# Fitting a nanobody to a mixed surface on an FMN reductase-like protein

A surface that mixes charged and greasy side chains poses a chemical problem: a binder must cover the hydrocarbon without stranding charges away from water. Our target, an NADPH-dependent FMN reductase-like domain-containing protein from Verrucomicrobiota, offers such a site, built from helices, a short strand and loops. All structures here are computed, and every change in binding reflects a model's assessment of the interface rather than a measurement.

Target sequence: MRLLTVCGSLRFRSSNAALLEAFRRVLPATVATEAFAGLGDLPHFNPDLDTEPLPAPVVLWRRAVERADALVISTPEYAHALPGSFKNALDWLVSGTEALSKPVAILHVARGTTWALDSLREVLKTMSARIVDAACVSLPLGSNQTDVETILARPELRMALLSSAESLAEALGQPLGKR

Starting nanobody: EVQLVESGGGLVQAGDSLRLSCTASGRTSSIRITAWFRQAPGKEREFVSVIFLSSGNTDYADSVRGRFSISADSAKNTVYLQMNSLKPEDTAVYYCAVIPELSVRNLMDTSVYDHWGQGTQVTVSS

Predicted starting complex, target first:
């Protein structure tokens, strides 16, 4: 099983990035993970550029999505919407086939509003990705909770992340394996 | 419907070990998660340990980590709690509980569990 984690924030430290790393930490060693680091390198989506040859960063992004068995996404909400750089990355996937039927789990940092979450769900549906609802989670993390060890020290959070991984593995038909 | 029976409780001295069993009957093929909870006199039920039956992955309350071990024998529809280095503060009625389907929930919250056993008493004297 190979998972691609995608953080919608470009910040060096964010609660979304910390949540994704905590998720990685609860996985058994037999699960291969890759954190996509190239969102800031993608050109602005332009349909005129969506032809051969594709921009090199777009090729890298699509290949990362293609080789993953599932995506695990966590994104902040900027101005009641998805971050511009993350929405741009999603725009580059809409015309491709790499996300078609791709299983997706969303690890939502719950802060009272769901504008970005609702938008993400709609964008994923438009590209025919497979949102695995049983693996999706909304967790109460403050914007200052950027410490992975603090997340893992809270048993209710640690077990919720493990339950998300177990549910994602079940949806893939690939047992998670023992840690 | 699922029925759960705990066994293996008793009176022991501090430092001793006990092994609790939780045997399931009925619609056991639907069980995905089994957990142990305990209730000391005058207190609410508290989370002890959990096992995900498909993978065998486990987790523990901090107060028992390193001393208690949860395991499963799927052929016998039984989950065990091995309790080592017992302390007087471990004295409680121990309950097993199950969840029939995976979903992301607060597994420390008693309200998310569908079926419970009757409990087995563990008493640790000093």
């Amino acid at each position: 099983m190979r998972l691609l984690t995608v953080c919608g924030s470009l910040r060096f430290r964010s609660s979304n990035a910390a949540l994704l790393e905590a998720f990685r930490r609860v996985l058994p060693a037999t699960v291969a993970t890759e954190a996509f680091a190239g969102l800031g390198d993608l050109p602005h989506f332009n349909p005129d550029l969506d032809t051969e040859p594709l921009p090199a960063p777009v090729v890298l992004w699509r290949r990362a999505v293609e080789r993953a068995d599932a995506l695990v996404i966590s994104t902040p909400e900027y101005a009641h919407a998805l971050p511009g750089s993350f929405k741009n990355a999603l725009d580059w996937l809409v015309s491709g086939t790499e996300a078609l039927s791709k299983p997706v789990a969303i690890l939502h940092v719950a802060r009272g509003t769901t504008w970005a979450l609702d938008s993400l769900r709609e964008v994923l549906k438009t590209m025919s990705a497979r949102i695995v609802d049983a693996a999706c989670v909304s967790l109460p993390l403050g914007s200052n909770q950027t410490d992975v060890e603090t997340i893992l020290a809270r048993p209710e959070l640690r077990m919720a992340l493990l339950s998300s991984a177990e549910s994602l593995a079940e949806a893939l038909g690939q047992p998670l394996g023992k840690r | 419907e699922v029925q759960l029976v705990e066994s293996g409780g008793g009176l022991v001295q501090a430092g001793d070990s006990l092994r609790l069993s939780c045997t399931a009957s009925g619609r056991t093929s639907s069980i995905r998660i089994t957990a142990w909870f305990r209730q000391a006199p005058g207190k609410e039920r508290e989370f002890v340990s959990v096992i995900f039956l498909s993978s065998g992955n486990t987790d523990y309350a901090d107060s028992v980590r390193g001393r208690f071990s949860i395991s499963a024998d799927s052929a016998k529809n039984t989950v065990y709690l091995q309790m080592n280095s017992l302390k007087p503060e471990d004295t409680a009625v121990y309950y097993c509980a199950v969840i029939p389907e995976l979903s992301v929930r607060n597994l420390m919250d008693t309200s998310v569990y569908d079926h419970w056993g009757q409990g087995t008493q563990v008493t640790v004297s000093s």

Numbering runs sequentially along each chain, with no antibody scheme. At the start, the nanobody's CDR2 loop meets the target's Arg158, Glu166 and C-terminal tail, while CDR3 lies along the helix bearing target Met159 and Ser163. Each trial mutates the nanobody and is compared with the parent sequence, the best design up to that point.

## Trial 1

Q: What does p.Gly56Phe do in CDR2?

A: Predicted binding stays about level. Phenylalanine only grazes target Lys178, as glycine did. Binder Ser54 gains a hydrogen bond to target Glu166, without evident benefit, and the parent sequence stands.

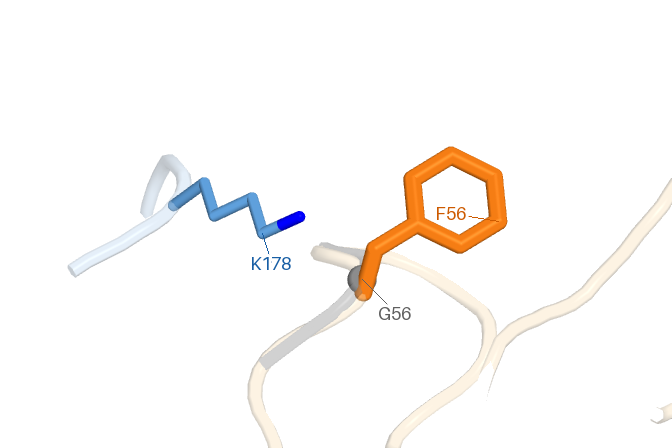
Close-up of p.Gly56Phe near target Lys178, with the old side chain gray, the new one orange and target residues blue. The close-ups each come from a single predicted structure, whose polar contacts are dashed; the discussion ignores those that don't recur across predictions.

## Trial 2

Q: How does the pair p.Arg32Phe/p.Asn57Asp fare?

A: It underperforms badly in silico and is dropped. Arg32 in CDR1 had formed a salt bridge with target Glu170, and Asn57 in CDR2 had hydrogen-bonded to target Glu166 and the tail's backbone. The variant cannot be placed reliably, and this trial cannot divide the blame.

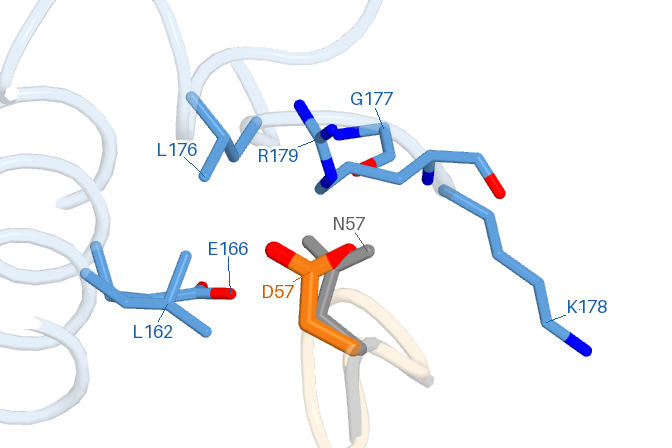
The p.Asn57Asp mutation laid onto the earlier design's pose, near target Glu166, Gly177, Lys178 and Arg179.

## Trial 3

Q: What follows from p.Asp59Ser in CDR2?

A: This mutation is predicted to diminish binding sharply. Aspartate had paired with target Arg158 and rested against Met159; with serine, no dependable binding geometry emerges. A short, neutral side chain presumably cannot replace that salt bridge, so Asp59 stays.

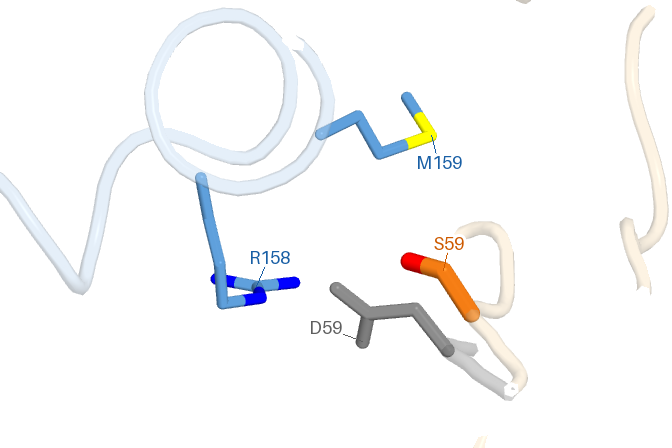
Close-up of p.Asp59Ser with target Arg158 and Met159.

## Trial 4

Q: What happens with p.Asn106Phe in CDR3?

A: The variant outperforms the parent sequence in silico and replaces it. Asparagine merely brushed target Glu156, whereas phenylalanine lies against Leu139 on the target's strand. Binder Ser103 also gains contact with target Ala134. Covering a hydrophobic side chain with an aromatic ring is a plausible source of the gain.

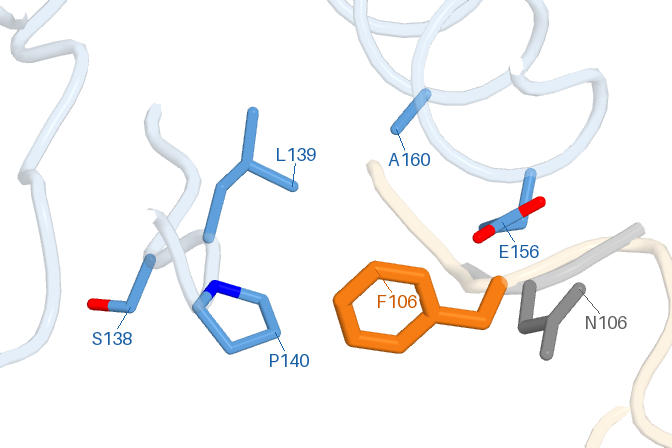
Close-up of p.Asn106Phe among target Ser138, Leu139, Pro140, Glu156 and Ala160.

## Trial 5

Q: And p.Leu107Tyr, one position along CDR3?

A: Predicted binding falls steeply. Leucine had nestled against target Met159, but the tyrosine variant finds no convincing placement. Its longer, rigid ring and polar hydroxyl may not fit a spot that binder Phe47 and Met108 also border. Leucine is retained.

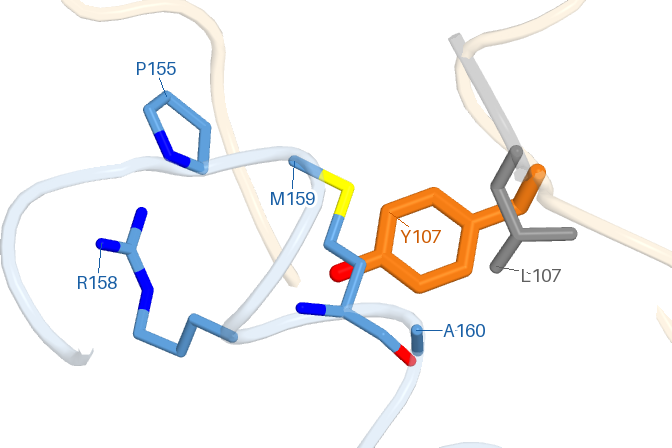
The p.Leu107Tyr mutation laid onto the earlier design's pose, near target Pro155, Arg158, Met159 and Ala160.

## Trial 6

Q: What does p.Gly56Trp bring to CDR2?

A: The computed result is essentially a tie. Like glycine, tryptophan has only marginal contact with target Lys178, suggesting that its extra bulk has little to cover. Glycine remains.

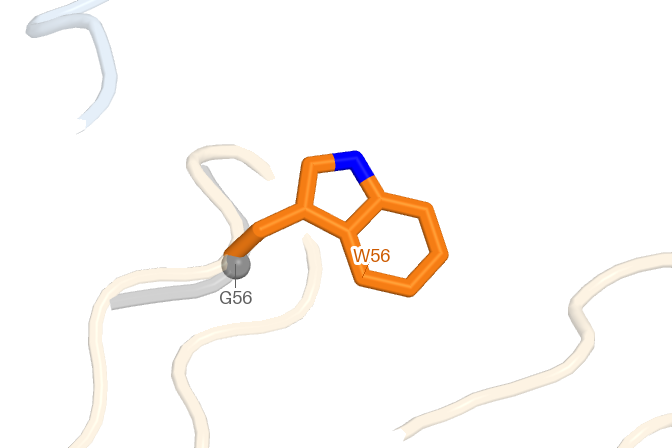
Close-up of p.Gly56Trp, with no target residue near enough to be drawn.

## Trial 7

Q: How does p.Arg105Lys play out in CDR3?

A: It is predicted to boost binding and joins the parent sequence. Arginine only skimmed target Ala160 and Ser163. Lysine settles against both, along with Ala135, Val137 and Ser164, and hydrogen-bonds to the backbone of Ala134.

The neighbours rearrange too. Binder Val104 gives up its contacts with target Ala134, Ala135 and Val137, while its backbone and that of binder Leu102 gain hydrogen bonds to target Ser163. Lysine's slimmer tip may enter a space that arginine's broad guanidinium group cannot.

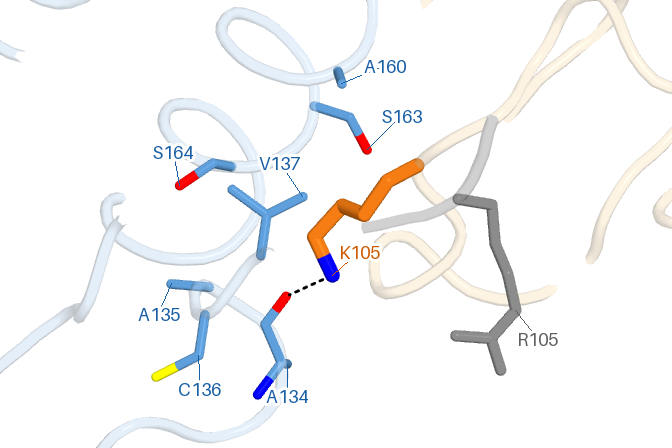
Close-up of p.Arg105Lys with target Ala134, Ala135, Val137, Ala160, Ser163 and Ser164.

## Trial 8

Q: Where does p.Arg32Tyr in CDR1 leave the design?

A: It performs about equally in silico and is not adopted. The salt bridge to target Glu170 gives way to a glancing contact, and binder Leu102 loses its backbone hydrogen bond to target Ser163. That salt bridge appears dispensable, perhaps because water competes well for its charges.

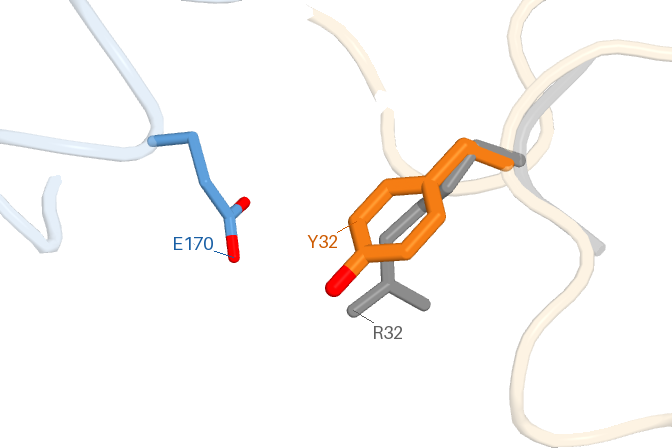
Close-up of p.Arg32Tyr beside target Glu170.

## Trial 9

Q: What is the effect of p.Leu102Gly in CDR3?

A: The variant underperforms in silico, so leucine stays. Leucine had lain across target Glu166, Ser167 and Glu170, with its backbone bonded to Ser163 and Ser167. Glycine keeps just a faint contact with target Ala134, and a new hydrogen bond from binder Arg32 to target Ser167 does not compensate. Lost surface coverage and a floppier loop could both contribute.

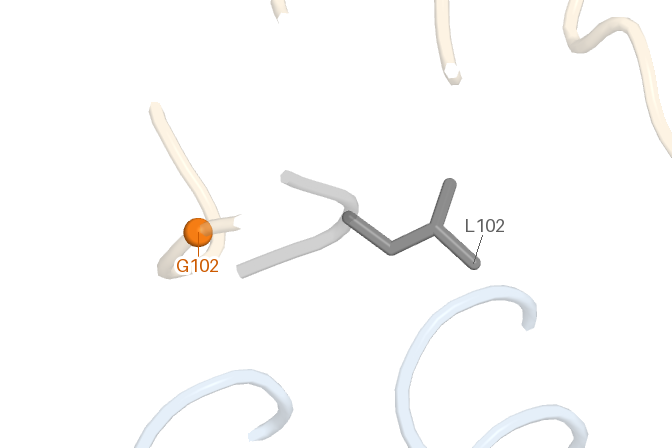
The p.Leu102Gly mutation, with the old binder laid onto the new pose and no target residue near enough to be drawn.

## Trial 10

Q: What about an acid in CDR2, through p.Gly56Glu?

A: Modelled binding hardly moves. Despite their opposite charges, the glutamate and target Lys178 remain only fleetingly in touch, with no salt bridge. The parent sequence is unchanged.

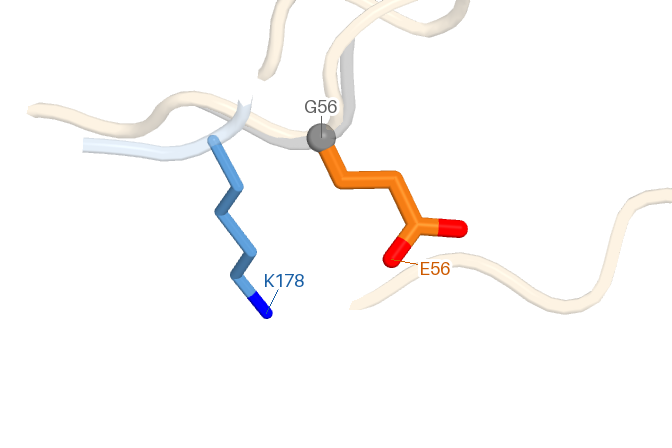
Close-up of p.Gly56Glu near target Lys178.

## Trial 11

Q: How is p.Ser55Asn received in CDR2?

A: A large drop in predicted binding rules it out. Serine had hydrogen-bonded to target Glu166 and leaned on Leu176. Asparagine keeps the Glu166 bond and trades the Leu176 packing for a bond to that residue's backbone. Binder Asp59 also stops packing against target Arg158, but these modest shifts do not explain so large a loss.

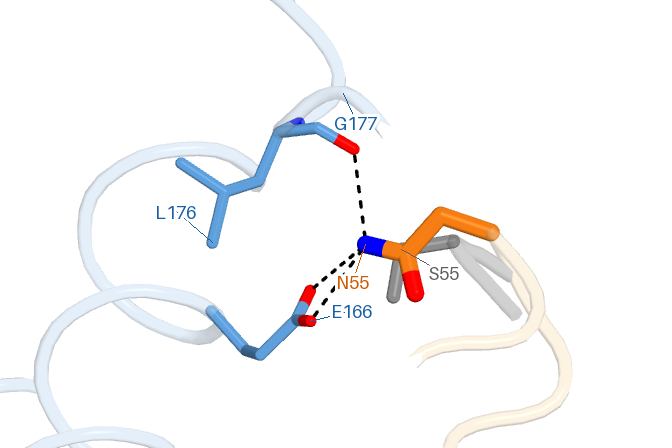
Close-up of p.Ser55Asn with target Glu166, Leu176 and Gly177.

## Trial 12

Q: What comes of p.Val50Gly/p.Gly56Tyr, both in CDR2?

A: Together they are predicted to diminish binding greatly, and neither is kept. Position 50 loses its light contact with target Met159, while Tyr56 still only skirts target Lys178. CDR3 shifts: binder Val104 returns to target Ala135 and Val137, and both it and Leu102 lose their backbone bonds to target Ser163.

Given the earlier tolerance at position 56, suspicion falls on removing Val50, which may support the nanobody's binding face. Neither mutation is tested alone, however.

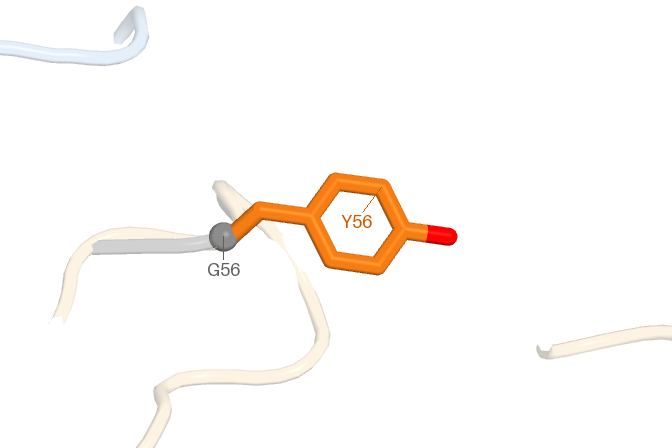
Close-up of p.Gly56Tyr, with no target residue close enough to be drawn.

## Trial 13

Q: How does p.Thr58Asp/p.Val104Ala compare?

A: This pair outperforms the parent sequence in silico, and both mutations carry forward. In CDR2, Asp58 stays as loosely associated with target Leu162 and Arg179 as threonine was. In CDR3, Val104's backbone bond to target Ser163 gives way to a backbone-to-backbone bond between Ala104 and target Ala134, with the alanine tucked against target Ala135, Val137 and Ser164.

Binder Lys105 releases target Ala134 and bonds through its backbone to Ser163, a link that binder Leu102 loses. Binder Ser103 gains a backbone bond to target Ser167, and binder Phe106 reaches target Pro140. The smaller alanine may let the loop seat better, though the two mutations' contributions cannot be separated.

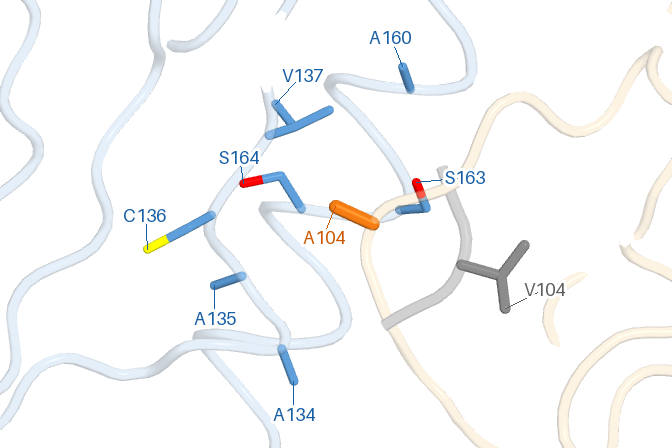
The p.Val104Ala mutation, with the old binder laid onto the new pose, near target Ala134, Ala135, Val137, Ser163 and Ser164.

## Trial 14

Q: What does p.Asp59Asn change in CDR2?

A: In silico, it underperforms by a wide margin and is discarded. Asparagine preserves the shape and the contact with target Met159, but the salt bridge to target Arg158 becomes an ordinary hydrogen bond. Taken with the serine result, this points to a need for negative charge, which may also offset the repulsion between target Arg158 and the binder's framework Arg65.

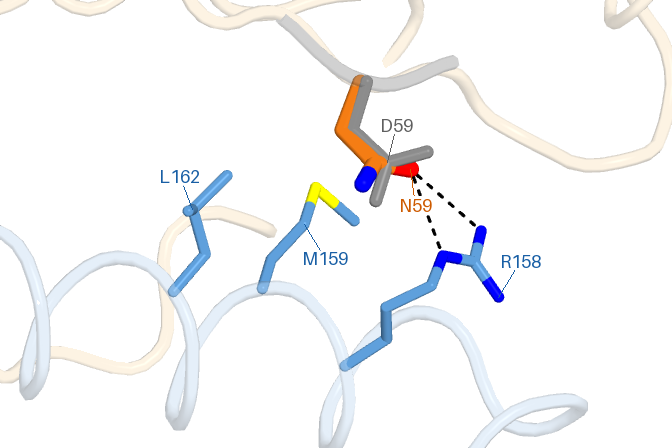
Close-up of p.Asp59Asn with target Arg158, Met159 and Leu162.

## Trial 15

Q: What results from lengthening a CDR2 acid with p.Asp58Glu?

A: Predicted binding is much the same. Aspartate sat at the fringe of target Leu162 and Arg179, whereas glutamate forms a salt bridge with target Lys178. An exposed pairing between flexible side chains may simply be worth little. Asp58 stays.

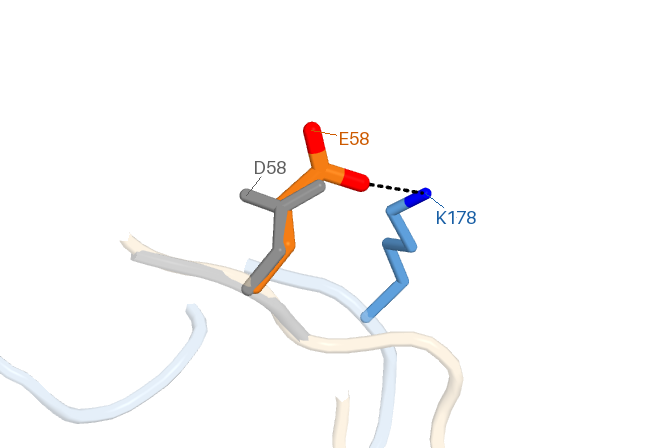
Close-up of p.Asp58Glu beside target Lys178.

## Trial 16

Q: How does p.Asn57Asp in CDR2 fare by itself?

A: It is predicted to diminish binding severely, and asparagine is retained. The amide had hydrogen-bonded to target Glu166 and the backbone of Gly177 and Arg179. Aspartate loses those bonds and puts negative charge beside Glu166, while binder Phe106 slips off target Pro140. A new salt bridge to target Arg179 does not rescue it.

The position seems to need a neutral hydrogen-bond donor. This mutation could also account for trial 2, although the parent sequence differed then.

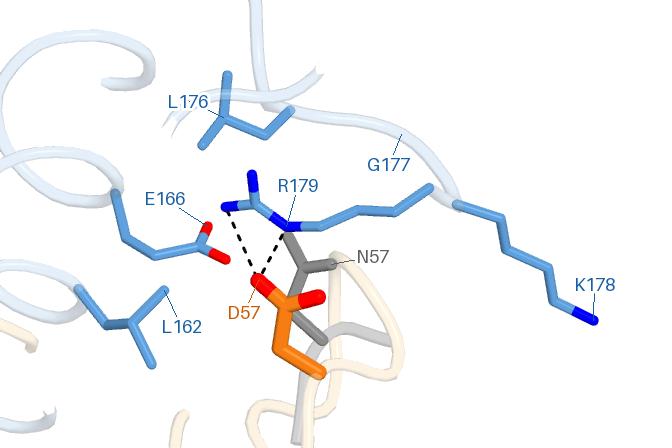
Close-up of p.Asn57Asp with target Glu166, Gly177, Lys178 and Arg179.

## Trial 17

Q: What happens with p.Met108Leu in CDR3?

A: The variant matches the parent sequence in silico without displacing it. Leucine covers target Pro155, Glu156 and Met159 just as methionine does, so either hydrophobic side chain seems adequate.

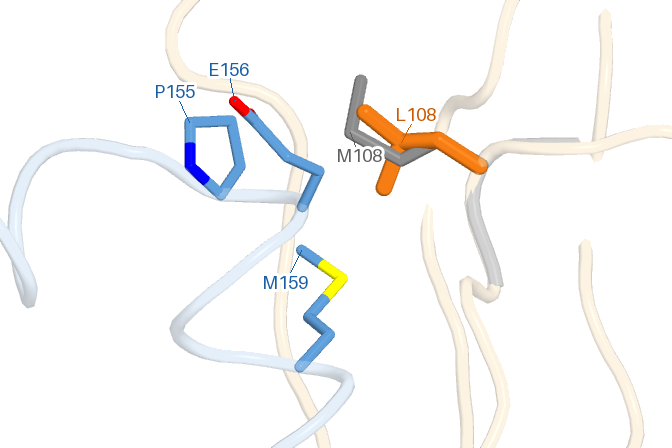
Close-up of p.Met108Leu with target Pro155, Glu156 and Met159.

## Trial 18

Q: What is the effect of p.Ser103Gln in CDR3?

A: No appreciable change in binding is predicted, and serine remains. Both residues touch target Ala134 and hydrogen-bond to target Ser167 through their backbone, which probably makes side-chain length unimportant here.

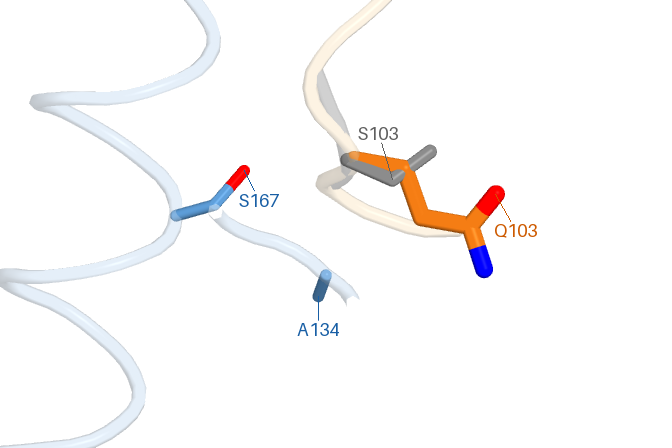
Close-up of p.Ser103Gln with target Ala134 and Ser167.

## What this target wants from a binder

The best design carries p.Thr58Asp/p.Val104Ala/p.Arg105Lys/p.Asn106Phe. It far outperforms the starting nanobody in silico, and its interface is modelled with confidence.

Final nanobody: EVQLVESGGGLVQAGDSLRLSCTASGRTSSIRITAWFRQAPGKEREFVSVIFLSSGNDDYADSVRGRFSISADSAKNTVYLQMNSLKPEDTAVYYCAVIPELSAKFLMDTSVYDHWGQGTQVTVSS

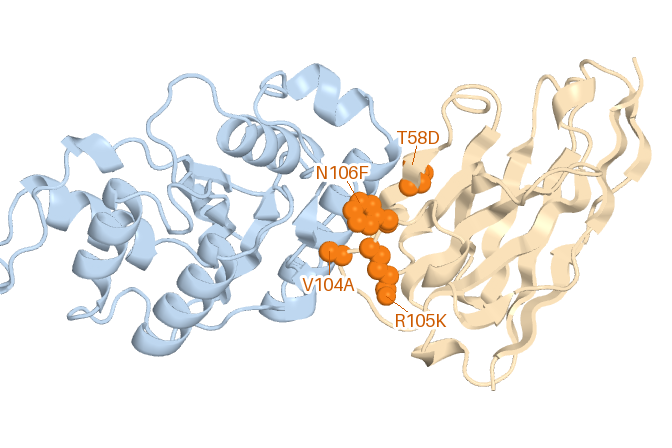
The whole final complex, with the target pale blue, the binder pale orange and side chains that differ from the start shown as orange spheres.

In CDR2, the predictions favor precise polar chemistry: an acid at binder position 59 facing target Arg158, a neutral amide at 57 linking target Glu166 to the tail, and a small serine at 55, also bonded to Glu166.

In CDR3, they favor close fit. Binder Leu102 covers the target helix around Ser167, Leu107 and a hydrophobic residue at 108 flank target Met159, and an aromatic ring at 106 covers target Leu139 and Pro140. Lysine is preferred to arginine at 105. Alanine at 104 fits against target Ala135 and Val137, though its benefit is seen only together with Asp58.

Binder positions 32, 56, 58 and 103 tolerate the single substitutions tried, and salt bridges to target Glu170 or Lys178 show little computed value. The predictions argue against neutralizing Asp59, placing an acid at 57, swapping in asparagine at 55 or tyrosine at 107, and cutting Leu102, or probably Val50, down to glycine.